Scientist: The target is a substrate-binding family protein from Burkholderiales, possibly a single domain of it.

Target sequence: MVFLAITPEGLPQTLSAAEKTGQPVWCGSNAISQEAFSAMTGSGLSRFDYALHPQDADTLAGALYTIAQHHPASIVWLETAPAADD

Starting nanobody, numbered sequentially: QVQLVESGGGSVQPGESLRLSCQASGRISNILAMAWYRQAPGKQRELVARIFMSGRIEYGDSAWGRFTISRDNTRNTVYLQMTSLNVEDTAVYYCNGVFLDRGERLEISAYWGRGTQVTVSS

Predicted starting complex, target first:
């Protein structure tokens, strides 16, 4: 299983879930800055150099294709936007 | 908006100990990592130690058994306990944090303190 985080709000939760199971995490450039990503060396995080948006199906398809090349037998868990609390 | 403030630096003799502190302030959500780096004159900045959100710790080569990172989540503070200091440990020590700044960027960014000087001399 491989996780794909979309938002900055979702990335910490995704990393916490993936750490429990030792699973890879990928994210778009909009979720974490390049400098911050460089400081996460050893965390199992990979970062696209382009942004991911839920409405941009073509970009998401490209990201999923890239993940499949690196993790060919894995199911990808895609972040959904966090729901607002009451 | 987010600020990191180091303290605890100073001058010591070889073999002595120091404890550095770094407190994070501002509208911080979700601290992914905090770390200590150092830069000696004429050298590149290097990792000393990093503590991740889970509590997992990564030590740089320079720390080898002499330095310990720890944190206090209730105060958003990390510490570096340095023991058996030698002249090669003379450097500016920088605090680094990776966290979400909910105030301005809505992005997980890296933040740096101004640094604190550690000098080891006889």
């Amino acid at each position: 299983m491989v996780f794909l985080a979309i938002t900055p709000e979702g990335l910490p939760q995704t990393l916490s879930a993936a750490e429990k199971t030792g699973q890879p995490v990928w994210c778009g450039s909009n979720a974490i800055s390049q400098e911050a990503f460089s400081a996460m060396t050893g965390s199992g995080l990979s970062r696209f150099d382009y942004a991911l948006h839920p409405q941009d199906a073509d970009t998401l398809a490209g990201a999923l294709y890239t993940i499949a090349q690196h993790h060919p037998a894995s199911i990808v868990w895609l972040e959904t936007a966090p729901a607002a609390d009451d | 908006q987010v600020q990191l403030v180091e303290s605890g630096g100073g001058s010591v003799q070889p073999g002595e100990s120091l404890r550095l502190s770094c407190q994070a302030s501002g509208r911080i959500s979700n601290i992914l990592a905090m770390a200590w780096y150092r830069q000696a004159p004429g050298k590149q900045r290097e990792l000393v130690a990093r503590i991740f959100m889970s509590g997992r710790i990564e030590y740089g080569d320079s720390a080898w058994g002499r330095f310990t990172i720890s944190r206090d989540n209730t105060r958003n503070t990390v510490y570096l306990q340095m023991t058996s200091l030698n002249v090669e440990d003379t450097a500016v020590y920088y605090c680094n944090g990776v966290f979400l700044d909910r105030g301005e960027r809505l992005e997980i960014s890296a933040y740096w303190g101004r640094g604190t000087q550690v000098t080891v001399s006889s």

Colleague: All structures and outcomes here are computed predictions, untested by experiment.

Scientist: What happens to binding with L32E and F52I?

Colleague: It likely drops sharply, and no reliable pose emerges. Binder Leu32 in CDR1 rests on target Pro12, Leu15 and Met40, and Phe52 in CDR2 also meets that methionine. A charge on this greasy patch probably hurts, as might losing the ring.

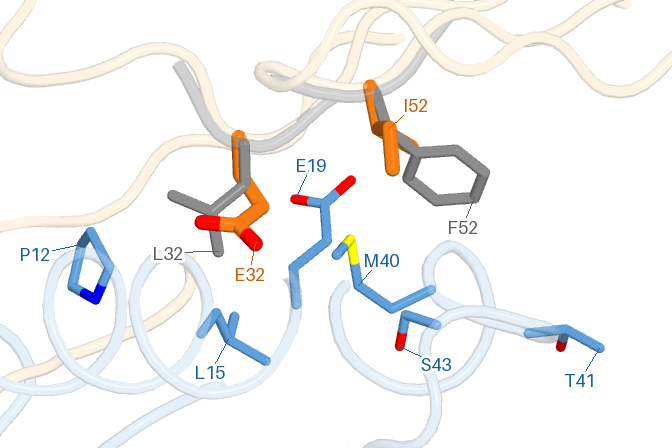
L32E and F52I overlaid on the earlier pose near target Pro12, Leu15 and Met40, with old side chains gray, new ones orange and target residues blue. Each close-up shows one of several predicted models, with close polar atoms joined by dashes; some don't hold up in repeat predictions, and the text doesn't count them.

Scientist: Verdict on L106I with S109E, in CDR3?

Colleague: Predicted beneficial, making this the incumbent. Both old residues only graze the target. Ile106 now packs against target Glu9, and the longer Glu109 hydrogen-bonds to target Ser33. Binder Arg56 also gains a salt bridge to target Glu19. Neither swap can claim sole credit.

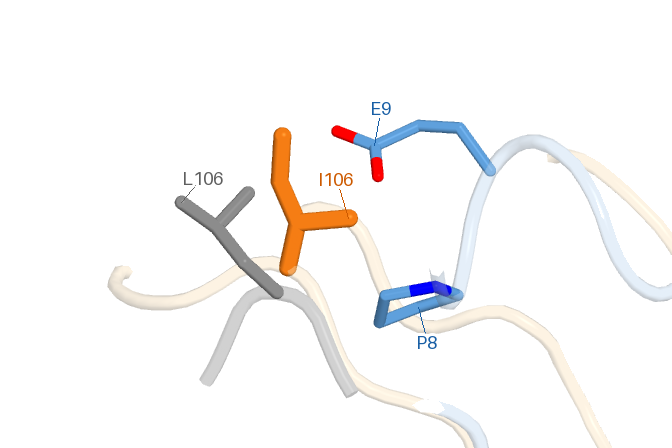
L106I beside target Pro8 and Glu9.

Scientist: Is the R50I, L100P variant going to bind worse?

Colleague: Yes, far worse by prediction, with no trustworthy pose. Arg50 in CDR2 hydrogen-bonds to the target backbone at Ala39 and Thr41, which isoleucine's side chain cannot do. Proline may also distort CDR3, where Leu100 touches target Pro8.

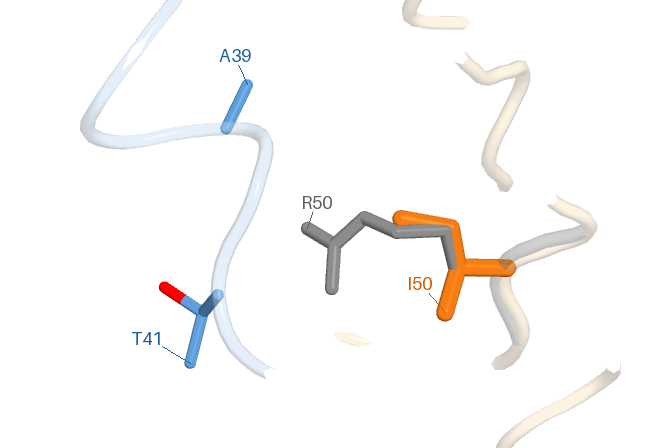
R50I overlaid on the earlier pose near target Ala39 and Thr41.

Scientist: Say what N30S and R56K do to the interaction.

Colleague: Nothing notable is predicted, so the incumbent stays. In CDR1, serine touches target Pro12 as asparagine does. In CDR2, lysine keeps the hydrogen bond to target Gly42's backbone but loses the Glu19 salt bridge, which suggests the bridge is dispensable.

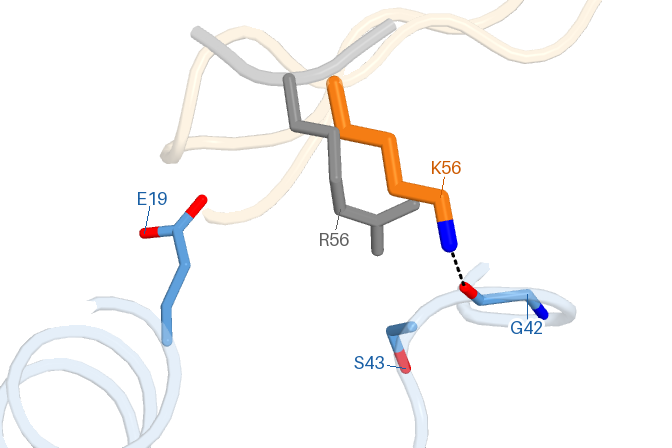
R56K with target Glu19, Gly42 and Ser43.

Scientist: Estimate whether L100M with E107Y improves, impairs or maintains binding.

Colleague: Likely maintains, and neither is kept. Met100 trades target Pro8 for Glu9 and Pro12. Where Glu107 hardly engages, tyrosine lies along target Asn30 to Ser33 and forms backbone hydrogen bonds. Binder Ile108 leaves target Pro8, though, so CDR3 may be rearranging its grip without strengthening it.

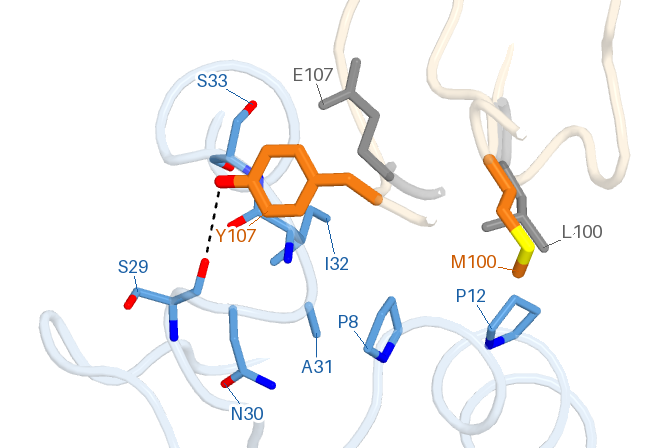
E107Y and L100M with target Pro8, Pro12 and Ser29 through Ser33.

Scientist: What happens with A33L and R102Y?

Colleague: Predicted binding stays put, as does the incumbent. Binder position 33 goes from brushing target Met40 to packing on Ala39, while Tyr102, like the arginine, only skims target Glu9. Losses may offset the gain: binder Val98 leaves target Met40, and Arg56 loses its bond to target Gly42.

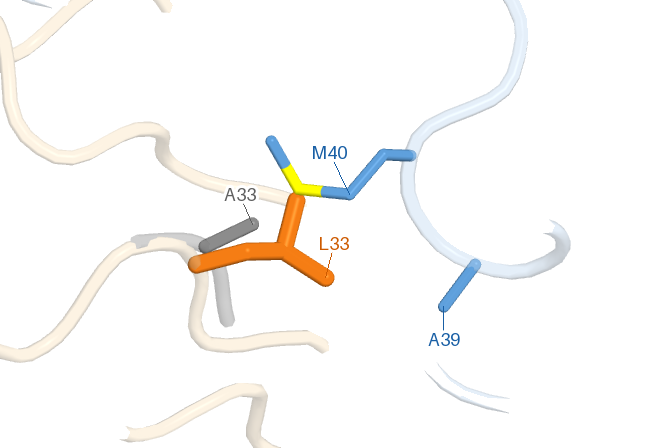
A33L beside target Ala39 and Met40.

Scientist: Verdict on V98W with E107Y?

Colleague: Strongly detrimental in the prediction, with no dependable pose. Tyr107 is tolerated alongside L100M, so suspicion falls on tryptophan. Val98 in CDR3 sits against target Ala36, Ala39 and Met40, a helix face that probably leaves no room for a double ring.

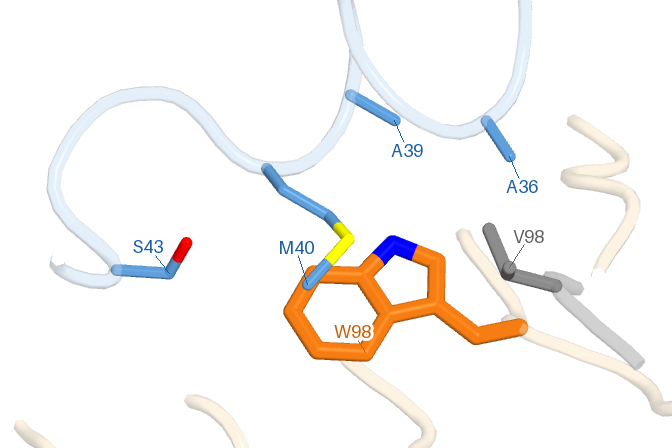
V98W with target Ala36, Ala39, Met40 and Ser43.

Scientist: Is E58S with F99I going to bind worse?

Colleague: No, it is predicted to bind better, and becomes the incumbent. Glu58 in CDR2 grazes target Thr41 and Gly42, whereas serine makes no lasting contact. Neither residue at CDR3 position 99 holds onto the target. The contacts don't explain this gain.

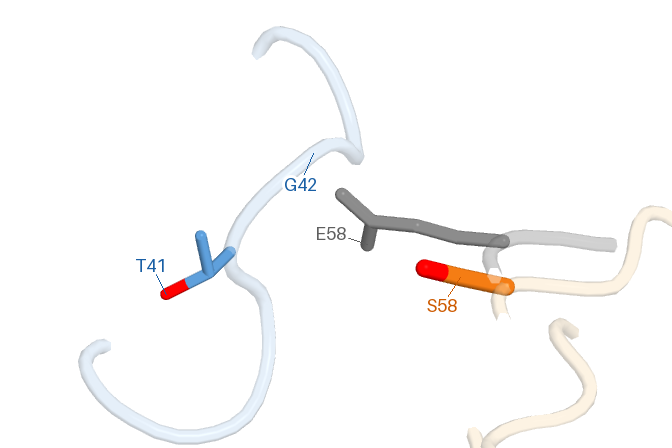
E58S near target Thr41 and Gly42.

Scientist: Say what L32K and R50Y do.

Colleague: They loosen the predicted interaction greatly, leaving no credible pose. Lysine puts a charge where Leu32 covers target Pro12 and Met40, and tyrosine replaces the flexible arginine bonded to target Ala39's backbone. Both positions feature in earlier collapses, so either could be responsible.

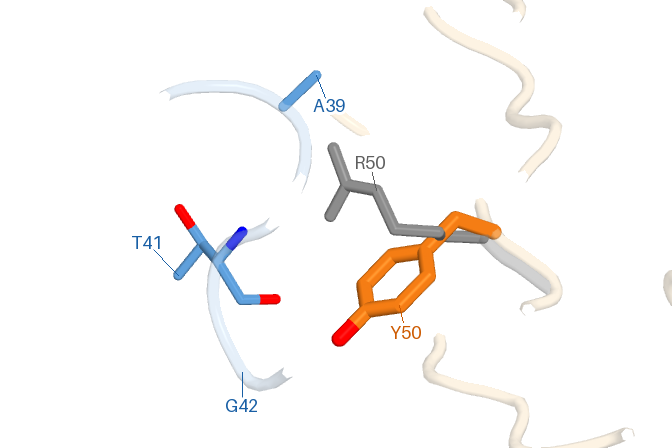
R50Y overlaid on the earlier pose near target Ala39, Thr41 and Gly42.

Scientist: Your estimate for R102Q with I108P?

Colleague: They likely impair binding severely. Gln102 gives up only a glancing touch on target Glu9. Ile108, however, nestles among target Pro8, Leu11, Pro12 and Ile32. Proline keeps the backbone hydrogen bond to target Ser33 but packs only against Ile32, and binder Leu100 and Ile106 lose their contacts too. Underfilling that hydrophobic patch is the probable cause.

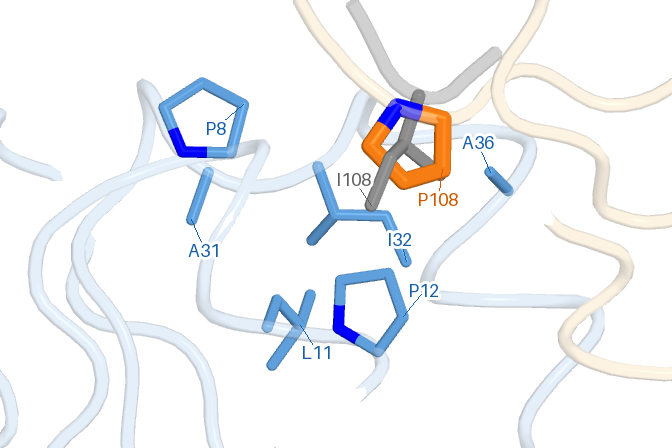
I108P with target Pro8, Leu11, Pro12, Ala31, Ile32 and Ala36.

Scientist: What happens with V98L and E107D?

Colleague: Binding likely goes down. Leu98 adds target Ala39 to valine's Ala36 and Met40, and Asp107 settles against target Ile32 and Ser33. But binder Phe52, Arg56 and Ile106 lose contacts with target Ser43, Gly42 and Glu9, respectively. As with tryptophan, extra bulk at 98 may displace the binder, although aspartate could contribute.

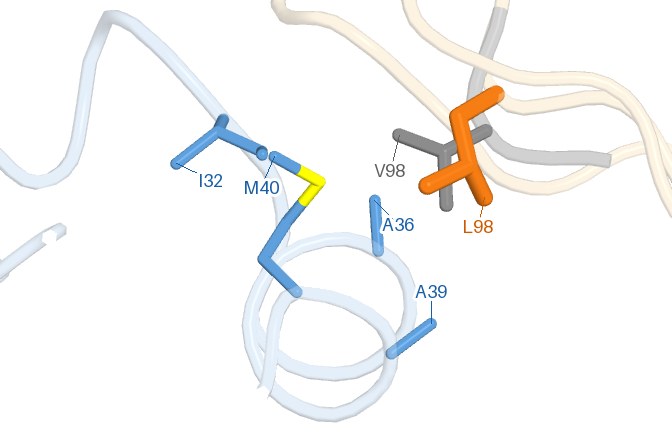
V98L with target Ile32, Ala36, Ala39 and Met40.

Scientist: Verdict on R56H with R102N?

Colleague: Predicted neutral, so neither is adopted. His56 loses both the salt bridge to target Glu19 and the hydrogen bond to Gly42, while Asn102 drifts clear of target Glu9. Apparently neither arginine carries much load.

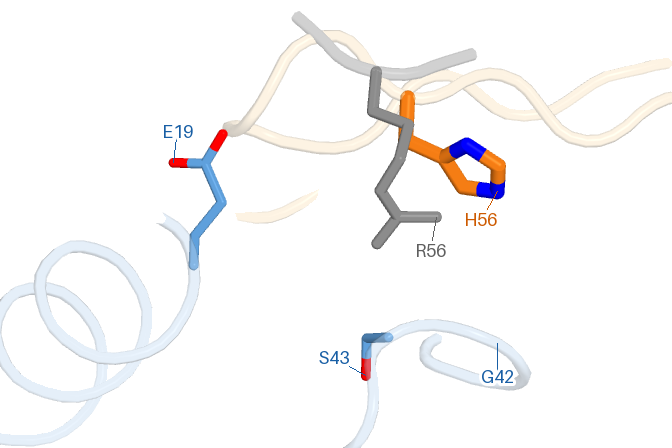
R56H with target Glu19, Gly42 and Ser43.

Scientist: Is R56K with I106V going to bind worse?

Colleague: No, about equally in the prediction, and the incumbent stands. Lys56 again keeps the bond to target Gly42 without the salt bridge. Valine, branched like isoleucine but one carbon smaller, still reaches target Glu9.

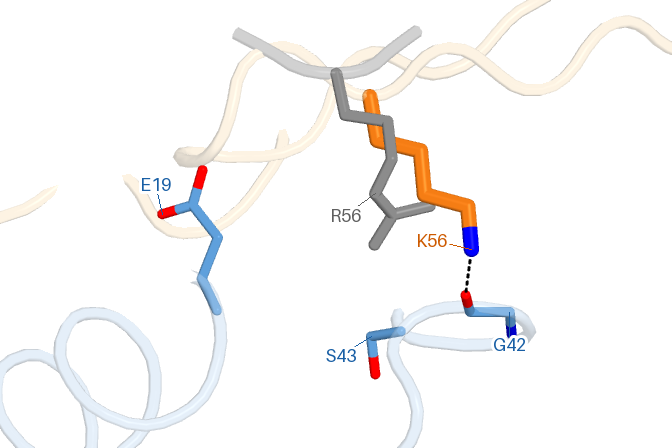
R56K near target Glu19, Gly42 and Ser43.

Scientist: Say what S54N and R102T do.

Colleague: The modelled interaction holds, with no change of incumbent. Asn54 in CDR2 leans on target Glu19 as serine does, and Thr102 loses the faint touch on target Glu9. Binder Met53 picks up target Leu15, while Arg56's salt bridge disappears, again at no evident cost.

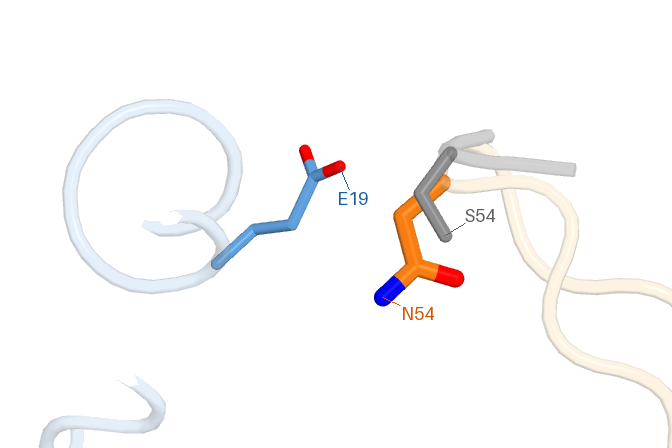
S54N beside target Glu19.

Scientist: Your estimate for I106V with E109R?

Colleague: Binding is likely maintained, and the incumbent remains. Val106 still meets target Glu9. Arg109 loses glutamate's hydrogen bond to target Ser33, only brushing it and Ala36. Since even a charge reversal is tolerated, that bond seems minor.

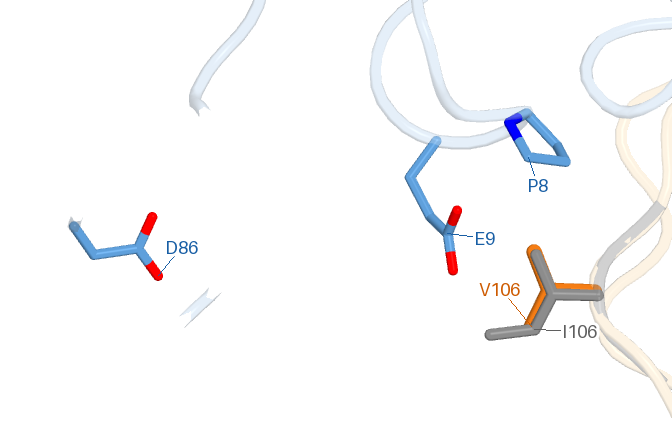
I106V with target Pro8, Glu9 and Asp86.

Scientist: What happens with M53F and A110I?

Colleague: Binding likely falls. In CDR2, Met53 lies on target Pro12 and Ser16, whereas phenylalanine shifts to Leu15, Ser16 and Glu19. In CDR3, Ile110 keeps alanine's contacts with target Glu35 and Ala36, but framework Trp112 loses its hydrogen bond to that glutamate. Either larger side chain may disturb a close fit.

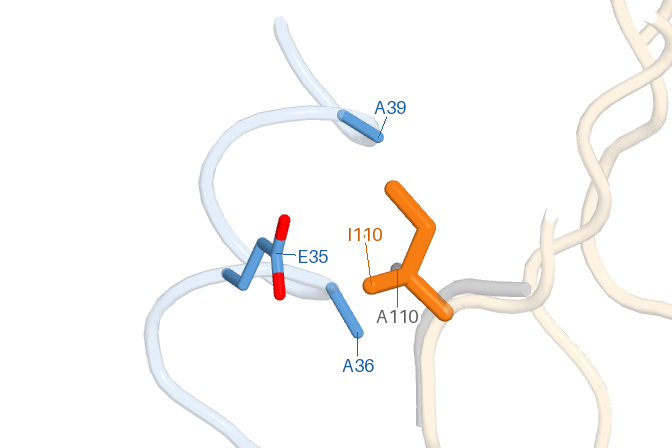
A110I with target Glu35, Ala36 and Ala39.

Scientist: Verdict on R50Y with I106L?

Colleague: Predicted to be highly detrimental. Tyr50 retains the packing and backbone hydrogen bond at target Ala39, and Leu106 still meets target Glu9, so the contacts don't explain it. Every variant lacking Arg50 fares very badly, which points there, though I106L also undoes part of an earlier gain.

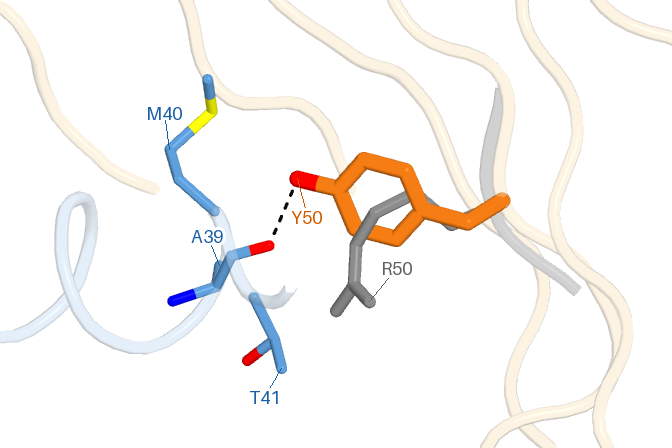
R50Y with target Ala39, Met40 and Thr41.

Scientist: Is F52E with R56Q going to bind worse?

Colleague: Yes, predicted worse. Phe52 packs against target Met40 and Ser43, while glutamate only grazes Ser43. Gln56 loses its polar links to target Glu19 and Gly42, but His56 does so harmlessly, making the missing ring the likelier cause.

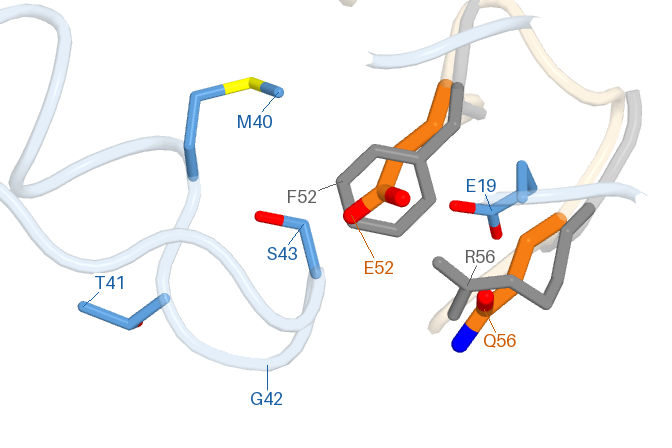
F52E and R56Q with target Glu19 and Met40 through Ser43.

Scientist: Which design comes out best?

Colleague: The incumbent from step eight, carrying E58S, F99I, L106I and S109E. It is predicted to bind far better than the start, with moderate confidence in its interface.

Final sequence: QVQLVESGGGSVQPGESLRLSCQASGRISNILAMAWYRQAPGKQRELVARIFMSGRISYGDSAWGRFTISRDNTRNTVYLQMTSLNVEDTAVYYCNGVILDRGERIEIEAYWGRGTQVTVSS

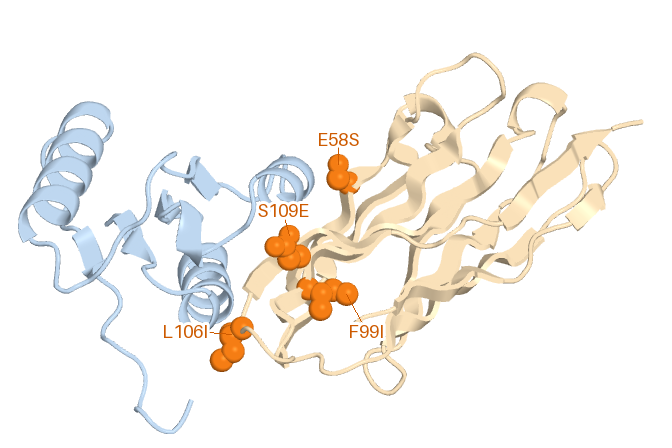
The final complex, with the target pale blue, the binder pale orange and side chains that differ from the start as orange spheres.

Scientist: What does this target want from a binder?

Colleague: The predictions favor closely fitted hydrophobic side chains: Ile108 among target Pro8, Leu11, Pro12 and Ile32, Leu32 across target Pro12 and Met40, and Phe52 and a compact Val98 around that same methionine. They also favor Arg50 bonded to target Ala39's backbone, and Met53 with a small Ala110, a combination that preserves Trp112's bond to target Glu35.

The gains come with Ile106 and Glu109 together, then Ser58 and Ile99 together, though valine serves at 106 and arginine at 109. Binder positions 56 and 102 accept several side chains. Avoid charges at 32 or 52, bulk at 98, proline in CDR3's contact positions and replacing Arg50, remembering that these lessons all come from paired swaps.